# A nanobody interface with a BetI-type repressor domain

The target was the BetI-type transcriptional repressor C-terminal domain-containing protein from Mycobacteroides chelonae.

Target sequence: MNGNYWVSLVDQDRDSVLLFFEFCLNAARGTIARTEVAQELDMTRKSIATLLLRAGARLNQPLHAPPDELASVILALCSGYDLQQLVEPQSISPDVFISTLARFVERI

Starting nanobody, numbered sequentially rather than by an antibody scheme: QVQLVESGGGLVQPRGSLRLSCAASGFTLSLYRNSWYRQAPGKEREMVSTIRPRDGSTNYSDSVKGRFTISRDNAKNTVYLHMNSLKPEDTAVYYCNAKFYRVSPWGQGTQVTVSS

All structures and outcomes here were predicted by computation, not measured, and real binding may differ.

## The target surface around F23 and D15

Step 1 made the change T28S/R54L. Predicted effect on the binder's hold on the target: tighter than at the start. Binder position 28, in CDR1, only grazed target E40 before and after. In CDR2, leucine lay against target F23 as arginine had, while binder L31 gained contact with target F23 and V37. Better nonpolar packing may have helped, but neither swap could be credited alone. Both entered the running best.

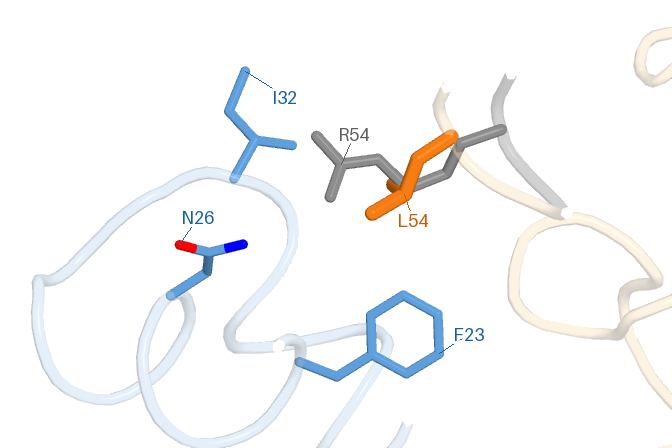
R54L near target F23, N26 and I32, with the old side chain gray, the new one orange and target residues blue. Throughout, dashed lines are the polar contacts of just the one model drawn; only those that persist from model to model count as bonds in the text.

In step 2, the R33K/F100L variant was expected to bind far less tightly than the running best. In CDR1, R33 had formed salt bridges with target D13 and D15 and a hydrogen bond to S16, whereas lysine hardly reached the aspartates. In CDR3, leucine at 100 kept target F23 and E40 but lost F20, and the binder shifted. Preserving charge and hydrophobicity was apparently not enough when shape and reach changed. Neither swap was kept.

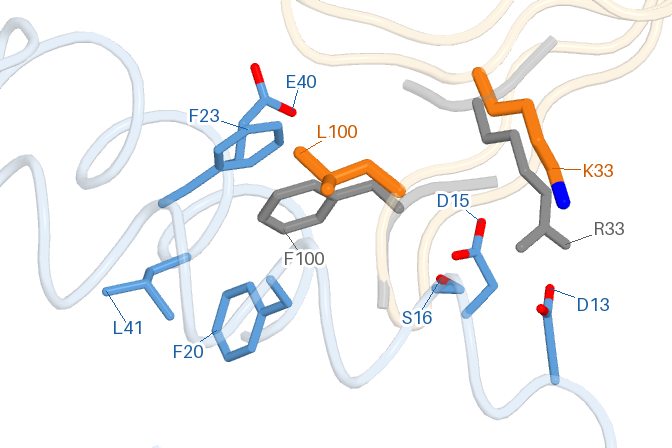
R33K/F100L with target D13, D15, S16, F20, F23 and E40.

## CDR3 and the target surface from F20 to D82

What happened to predicted binding with R102Y, in step 3, was that it went up. The arginine in CDR3 had made a salt bridge with target D82 and hydrogen bonds to the backbone of S8 and L9. Tyrosine hydrogen-bonded to target D82, kept contact with C78 and added packing against L9 and T44. This partly nonpolar site seemed to suit an uncharged side chain that could pack into it. R102Y was carried forward.

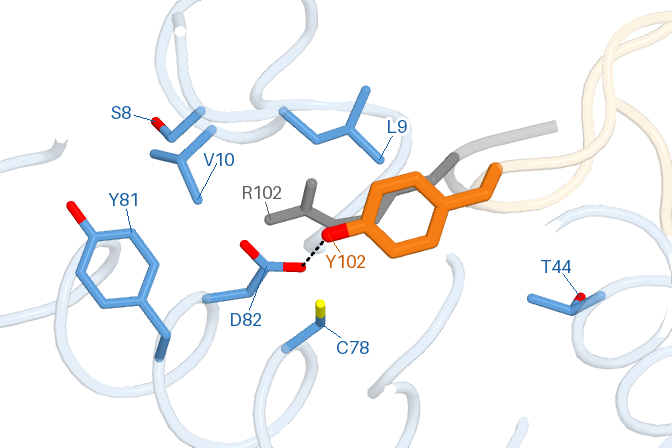
R102Y among target S8, L9, T44, C78 and D82.

Step 4 made the change F100L/Y102F. Effect on the modelled hold: looser. Lacking the hydroxyl, binder F102 lost the hydrogen bond to target D82, although it spread onto Y5, W6, I48 and L75. Binder L100 retained the phenylalanine's partners and added target L19. Wider contact thus did not mean a better design, and the cost could not be assigned to either swap. The running best stood.

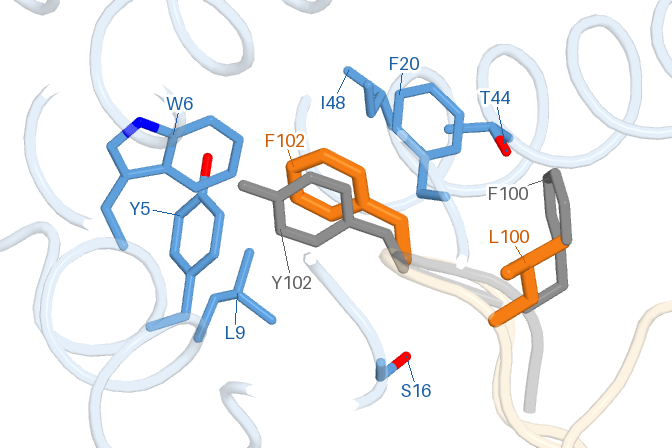
F100L/Y102F with target Y5, W6, L9, F20 and I48.

The F100K/Y102W variant of step 5 was predicted to bind far more weakly than the running best, and was dropped. It could not be placed reliably on the target, leaving no new contacts to interpret. A charge where binder F100 had met target F20 and F23 might have been costly, as might a bulkier ring beside target L9 and C78.

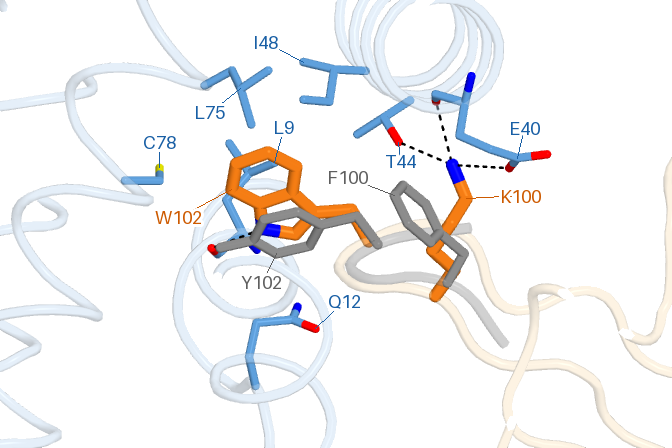
F100K/Y102W with target L9, E40, T44, L75 and C78.

With L54G/Y101N, in step 6, predicted binding went down. Binder Y101 had rested against target L9, V17, F20, L75 and D82, hydrogen-bonding to S79 and D82 and, through its backbone, to S16. Asparagine kept only target F20, and the binder moved. Glycine at 54 also gave up target F23. The larger loss of contact was at 101, though either swap could have contributed, and both were discarded.

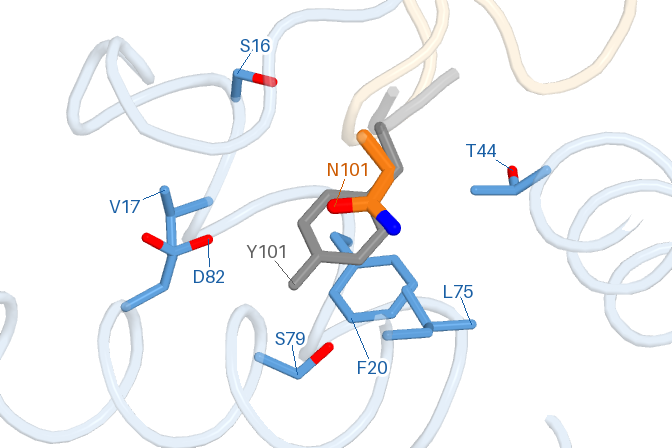
Y101N among target V17, F20, L75, S79 and D82.

## The helical surface at target F23, E40 and M43

Step 7 made the single reversion L54R. Predicted effect on the binder's hold: neither appreciably tighter nor looser. Arginine lay against target F23 as leucine had, plausibly through the hydrocarbon part of its side chain, and binder S30 gained a hydrogen bond to target E36. This cautioned against crediting leucine alone for step 1. The running best kept L54.

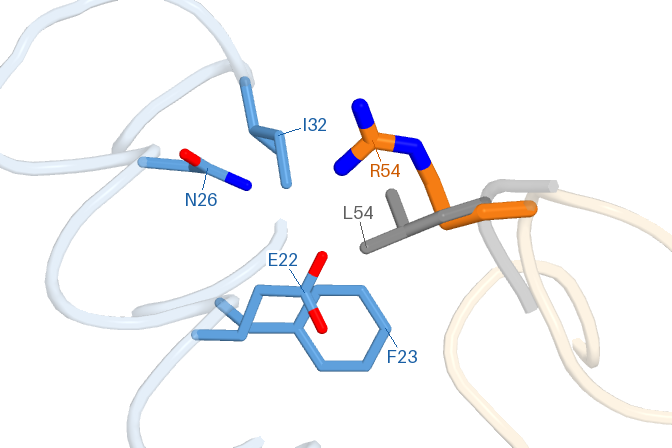
L54R beside target E22, F23, N26 and I32.

In step 8, the Y32R/V103L variant was expected to bind more tightly than the running best. In CDR1, arginine replaced the tyrosine's hydrogen bond to target E40 with a salt bridge. In CDR3, leucine met target M43 and T44 as valine had, and binder F27 also reached M43. Charge pairing, fuller nonpolar packing or both could explain the gain. The pair was carried forward.

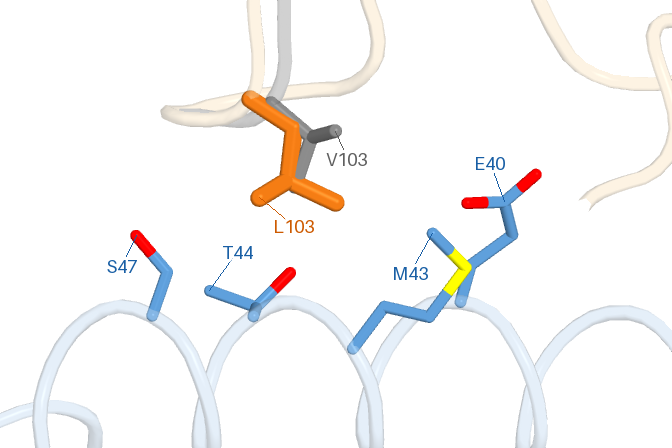
V103L beside target E40, M43, T44 and S47.

## Around target L9, C78 and D82

What happened to computed binding with Y102M, in step 9, was that it stayed about level. Methionine lost the hydrogen bond to target D82 but kept L9 and C78, added packing with S8, T44 and L75, and made a backbone hydrogen bond with S8. Binder position 102 apparently could do without a ring or a bond to that aspartate when other contacts compensated. Y102 remained in the running best.

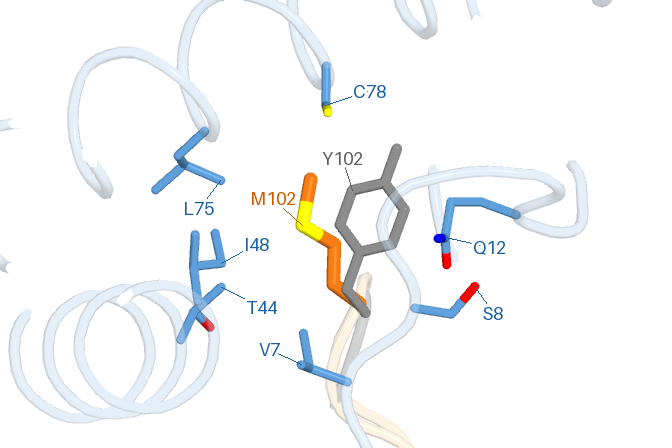
Y102M among target S8, T44, L75 and C78.

Step 10 made the change R33Y/Y101F. Predicted effect on the hold: looser. Tyrosine at binder position 33 touched target L19 in place of the salt bridges to D13 and D15. Phenylalanine at 101 still lay against target V17, F20 and L75, but the hydrogen bonds to S16, S79 and D82 disappeared. Each swap removed polar contacts, so their shares were unclear, and neither was kept.

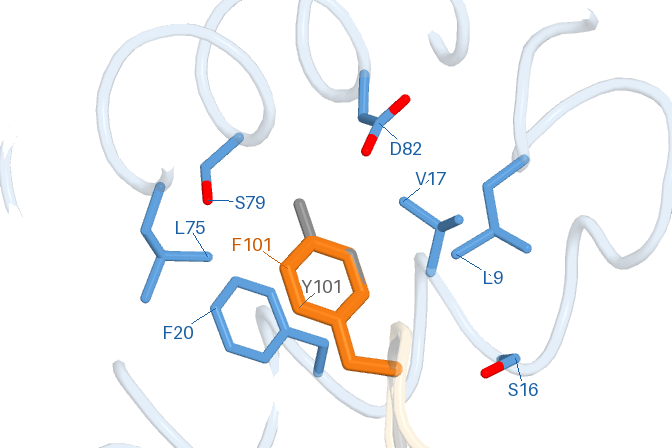
Y101F among target S16, V17, F20, L75, S79 and D82.

The Y102R/L103S variant of step 11 was predicted to bind less tightly than the running best. Arginine at 102 regained its salt bridge with target D82 and bonded to the backbone of Y5 and V7. Serine at 103 made no lasting contact where leucine had covered target M43 and T44. That lost packing probably hurt, though step 3 suggested a cost for arginine too. The pair was set aside.

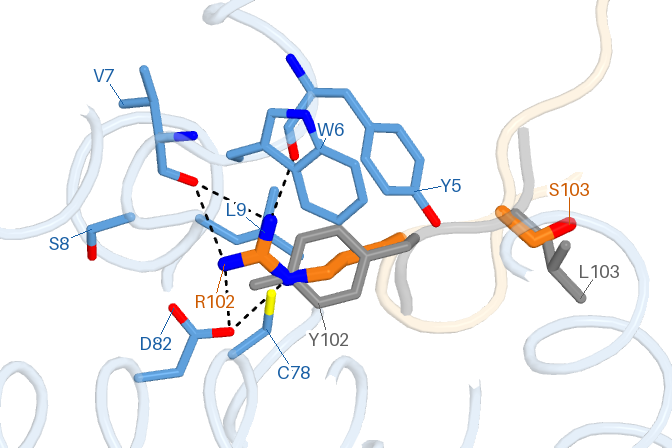
Y102R/L103S with target Y5, V7, L9, C78 and D82.

With Y101S alone, in step 12, modelled binding fell. Serine touched only target F20 and, despite its hydroxyl, made no hydrogen bond to S79 or D82. The binder shifted, and its K99 lost a salt bridge to target D13. This isolated swap suggested that the tyrosine ring both filled a nonpolar space and carried its hydroxyl to partners beyond serine's reach. Y101 stayed.

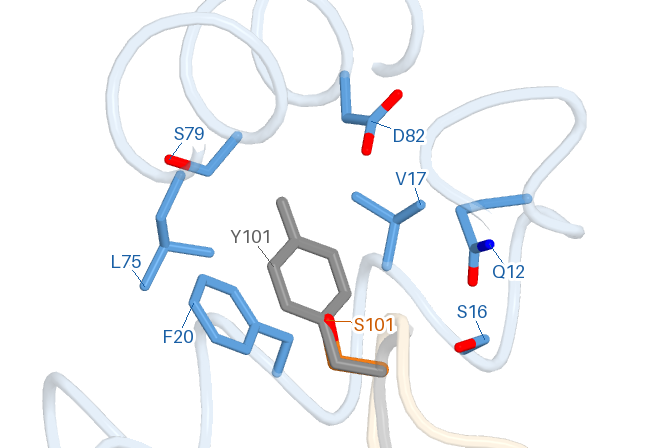
Y101S among target V17, F20, L75, S79 and D82.

## The target stretch from D11 to F20

Step 13 made the change R52S, in CDR2. Expected effect on the binder's hold: about none. Serine gave up the salt bridge with target D15 and the contact with L19, which binder L54 picked up. The bridge may have been dispensable because binder R33 also paired with target D15. The running best retained R52.

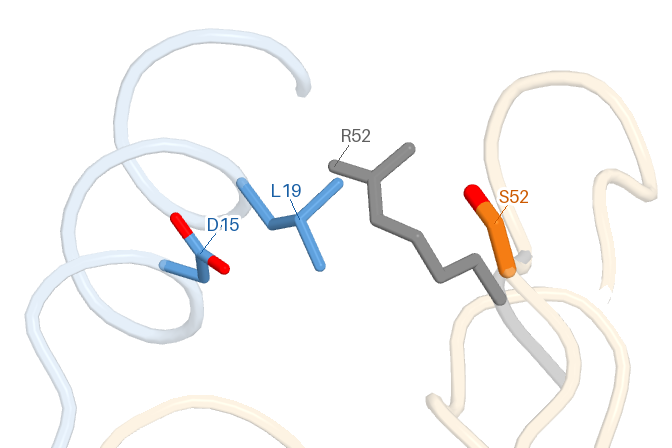
R52S beside target D15 and L19.

In step 14, the K99H/Y101K variant was expected to bind far less tightly than the running best. Histidine at 99, in CDR3, hydrogen-bonded to target S16 but lost the salt bridge to D13. Lysine at 101 paired with target D82 yet left L9, V17 and L75, while binder Y102 lost its own bond to that aspartate. The new salt bridge seemingly could not repay these losses, and both swaps were dropped.

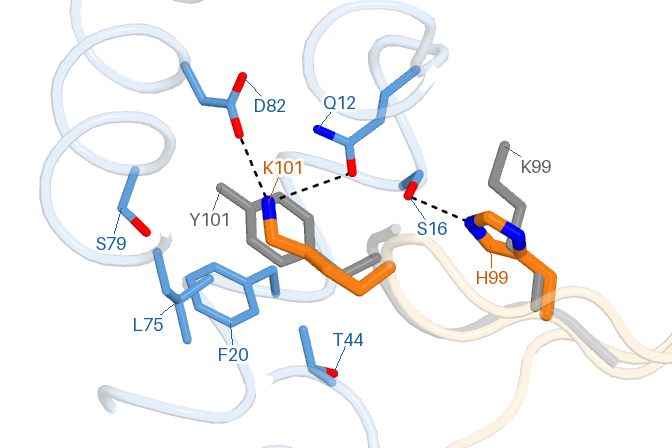
K99H/Y101K with target Q12, S16, F20, T44 and D82.

What happened to predicted binding with F100L/Y101R, in step 15, was that it fell steeply. Arginine at 101 formed a salt bridge with target D82 and reached the S8 to D11 stretch, abandoning L75 and S79. Leucine at 100 lost target F20, and the binder changed position. Again, pairing a charge with target D82 did not rescue a variant that had given up aromatic packing. The running best was unchanged.

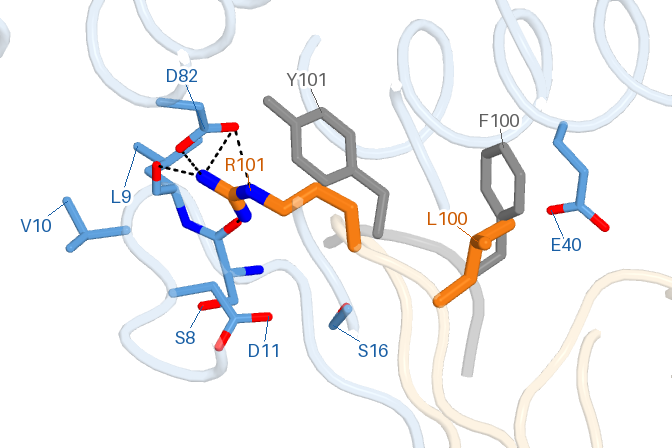
F100L/Y101R with target S8, L9, V10, D11, E40 and D82.

Step 16 made the change S30G/Y101D. Predicted effect on the hold: far looser. In CDR1, S30 had only brushed target E36, and glycine made no stable contact. Aspartate at 101 touched target F20 and T44 without the tyrosine's hydrogen bonds, and the binder shifted. A negative charge in a largely nonpolar site near target D82 was a likely cause, although glycine might also have loosened its loop. Neither swap was kept.

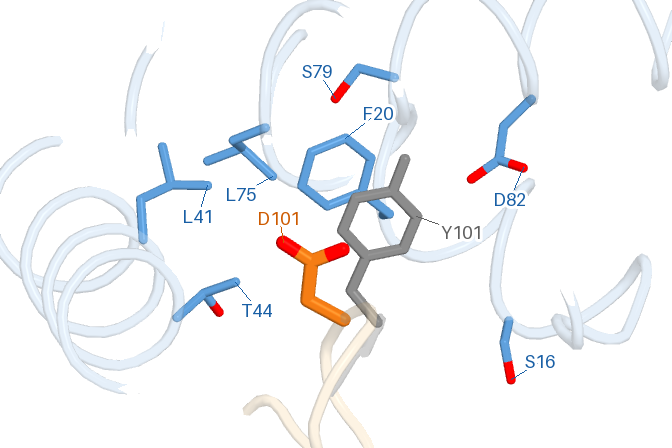
Y101D among target F20, T44, L75, S79 and D82.

## The binder loops facing target E40 and D82

The R32Y/Y102R variant of step 17 was predicted to bind less tightly than the running best. Both swaps restored starting residues. Tyrosine at 32 traded the salt bridge with target E40 for a hydrogen bond, while arginine at 102 paired with target D82 but no longer lay against C78. The result agreed with steps 3 and 8 without isolating position 32, and the reversions were discarded.

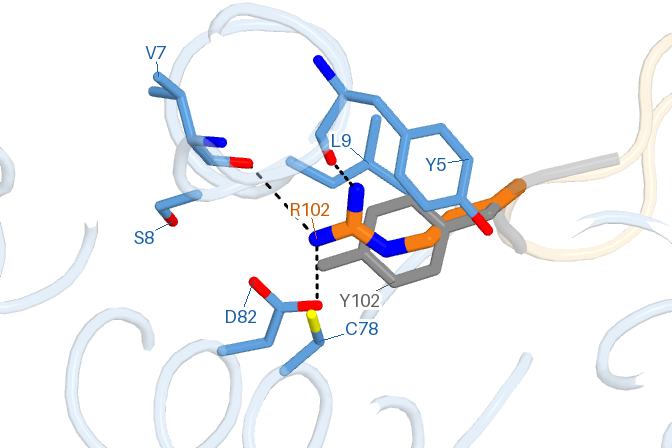
Y102R among target Y5, V7, L9, C78 and D82.

With F100V, in step 18, computed binding went down. Phenylalanine had spanned target F20, F23 and E40, whereas valine reached only F23. Binder R32 also lost its packing against target E40, as did binder Y101 against target L75. A small branched side chain seemed unable to fill the site or support its neighbours, so F100 stayed.

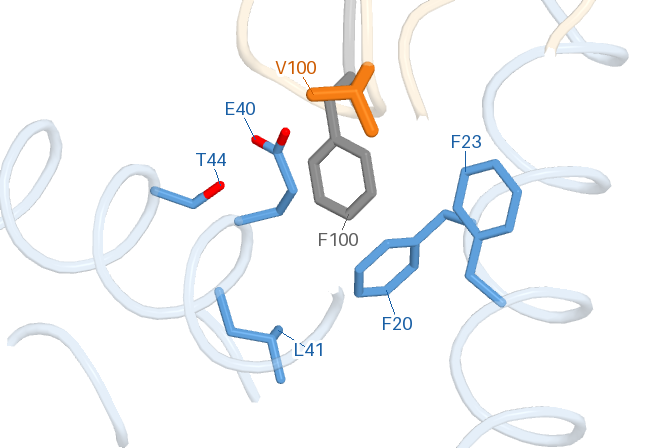
F100V beside target F20, F23, E40, L41 and T44.

## The interface as a whole

The best design overall carried T28S/Y32R/R54L/R102Y/V103L. It was predicted to bind far better than the starting nanobody, and its interface was modelled with confidence.

Final sequence: QVQLVESGGGLVQPRGSLRLSCAASGFSLSLRRNSWYRQAPGKEREMVSTIRPLDGSTNYSDSVKGRFTISRDNAKNTVYLHMNSLKPEDTAVYYCNAKFYYLSPWGQGTQVTVSS

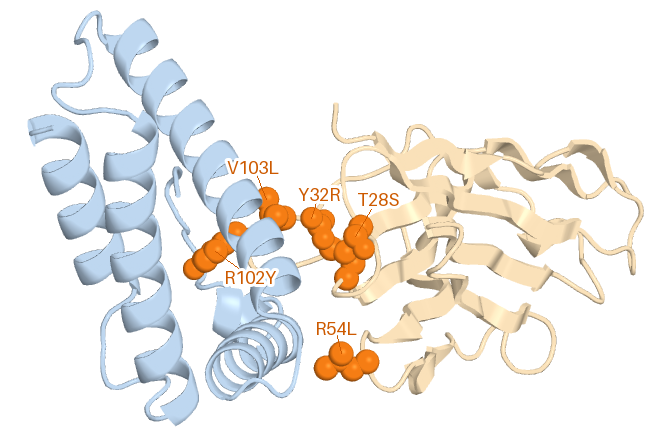
The final complex, with the target pale blue, the binder pale orange and side chains that differ from the start as orange spheres.

The predictions favored an interface built on CDR3. At binder position 100 they preferred phenylalanine, against target F20 and F23. At 101 they preferred tyrosine, with its ring against target V17, F20 and L75 and hydrogen bonds to S79 and D82. Every variant that replaced either residue fared worse, although only F100V and Y101S were tested alone. At 102, tyrosine or methionine served about equally against target L9 and C78, and the best design covered target M43 and T44 with a nonpolar leucine at 103.

Around that core, the favored design set positive side chains against acidic ones: binder R32 with target E40, binder R33 with target D13 and D15, and binder K99 with target D13. These positions were only changed alongside others, so their individual worth remained uncertain. CDR2 was more tolerant, accepting serine at 52 and either leucine or arginine at 54.

The predictions argued against shrinking the aromatic residues at binder positions 100 and 101, and against returning arginine to 102. Every variant with a charged residue at 100 or 101, each carrying another swap as well, fared far worse. Near target D82, they favored uncharged side chains that packed well, even over ones that formed a salt bridge.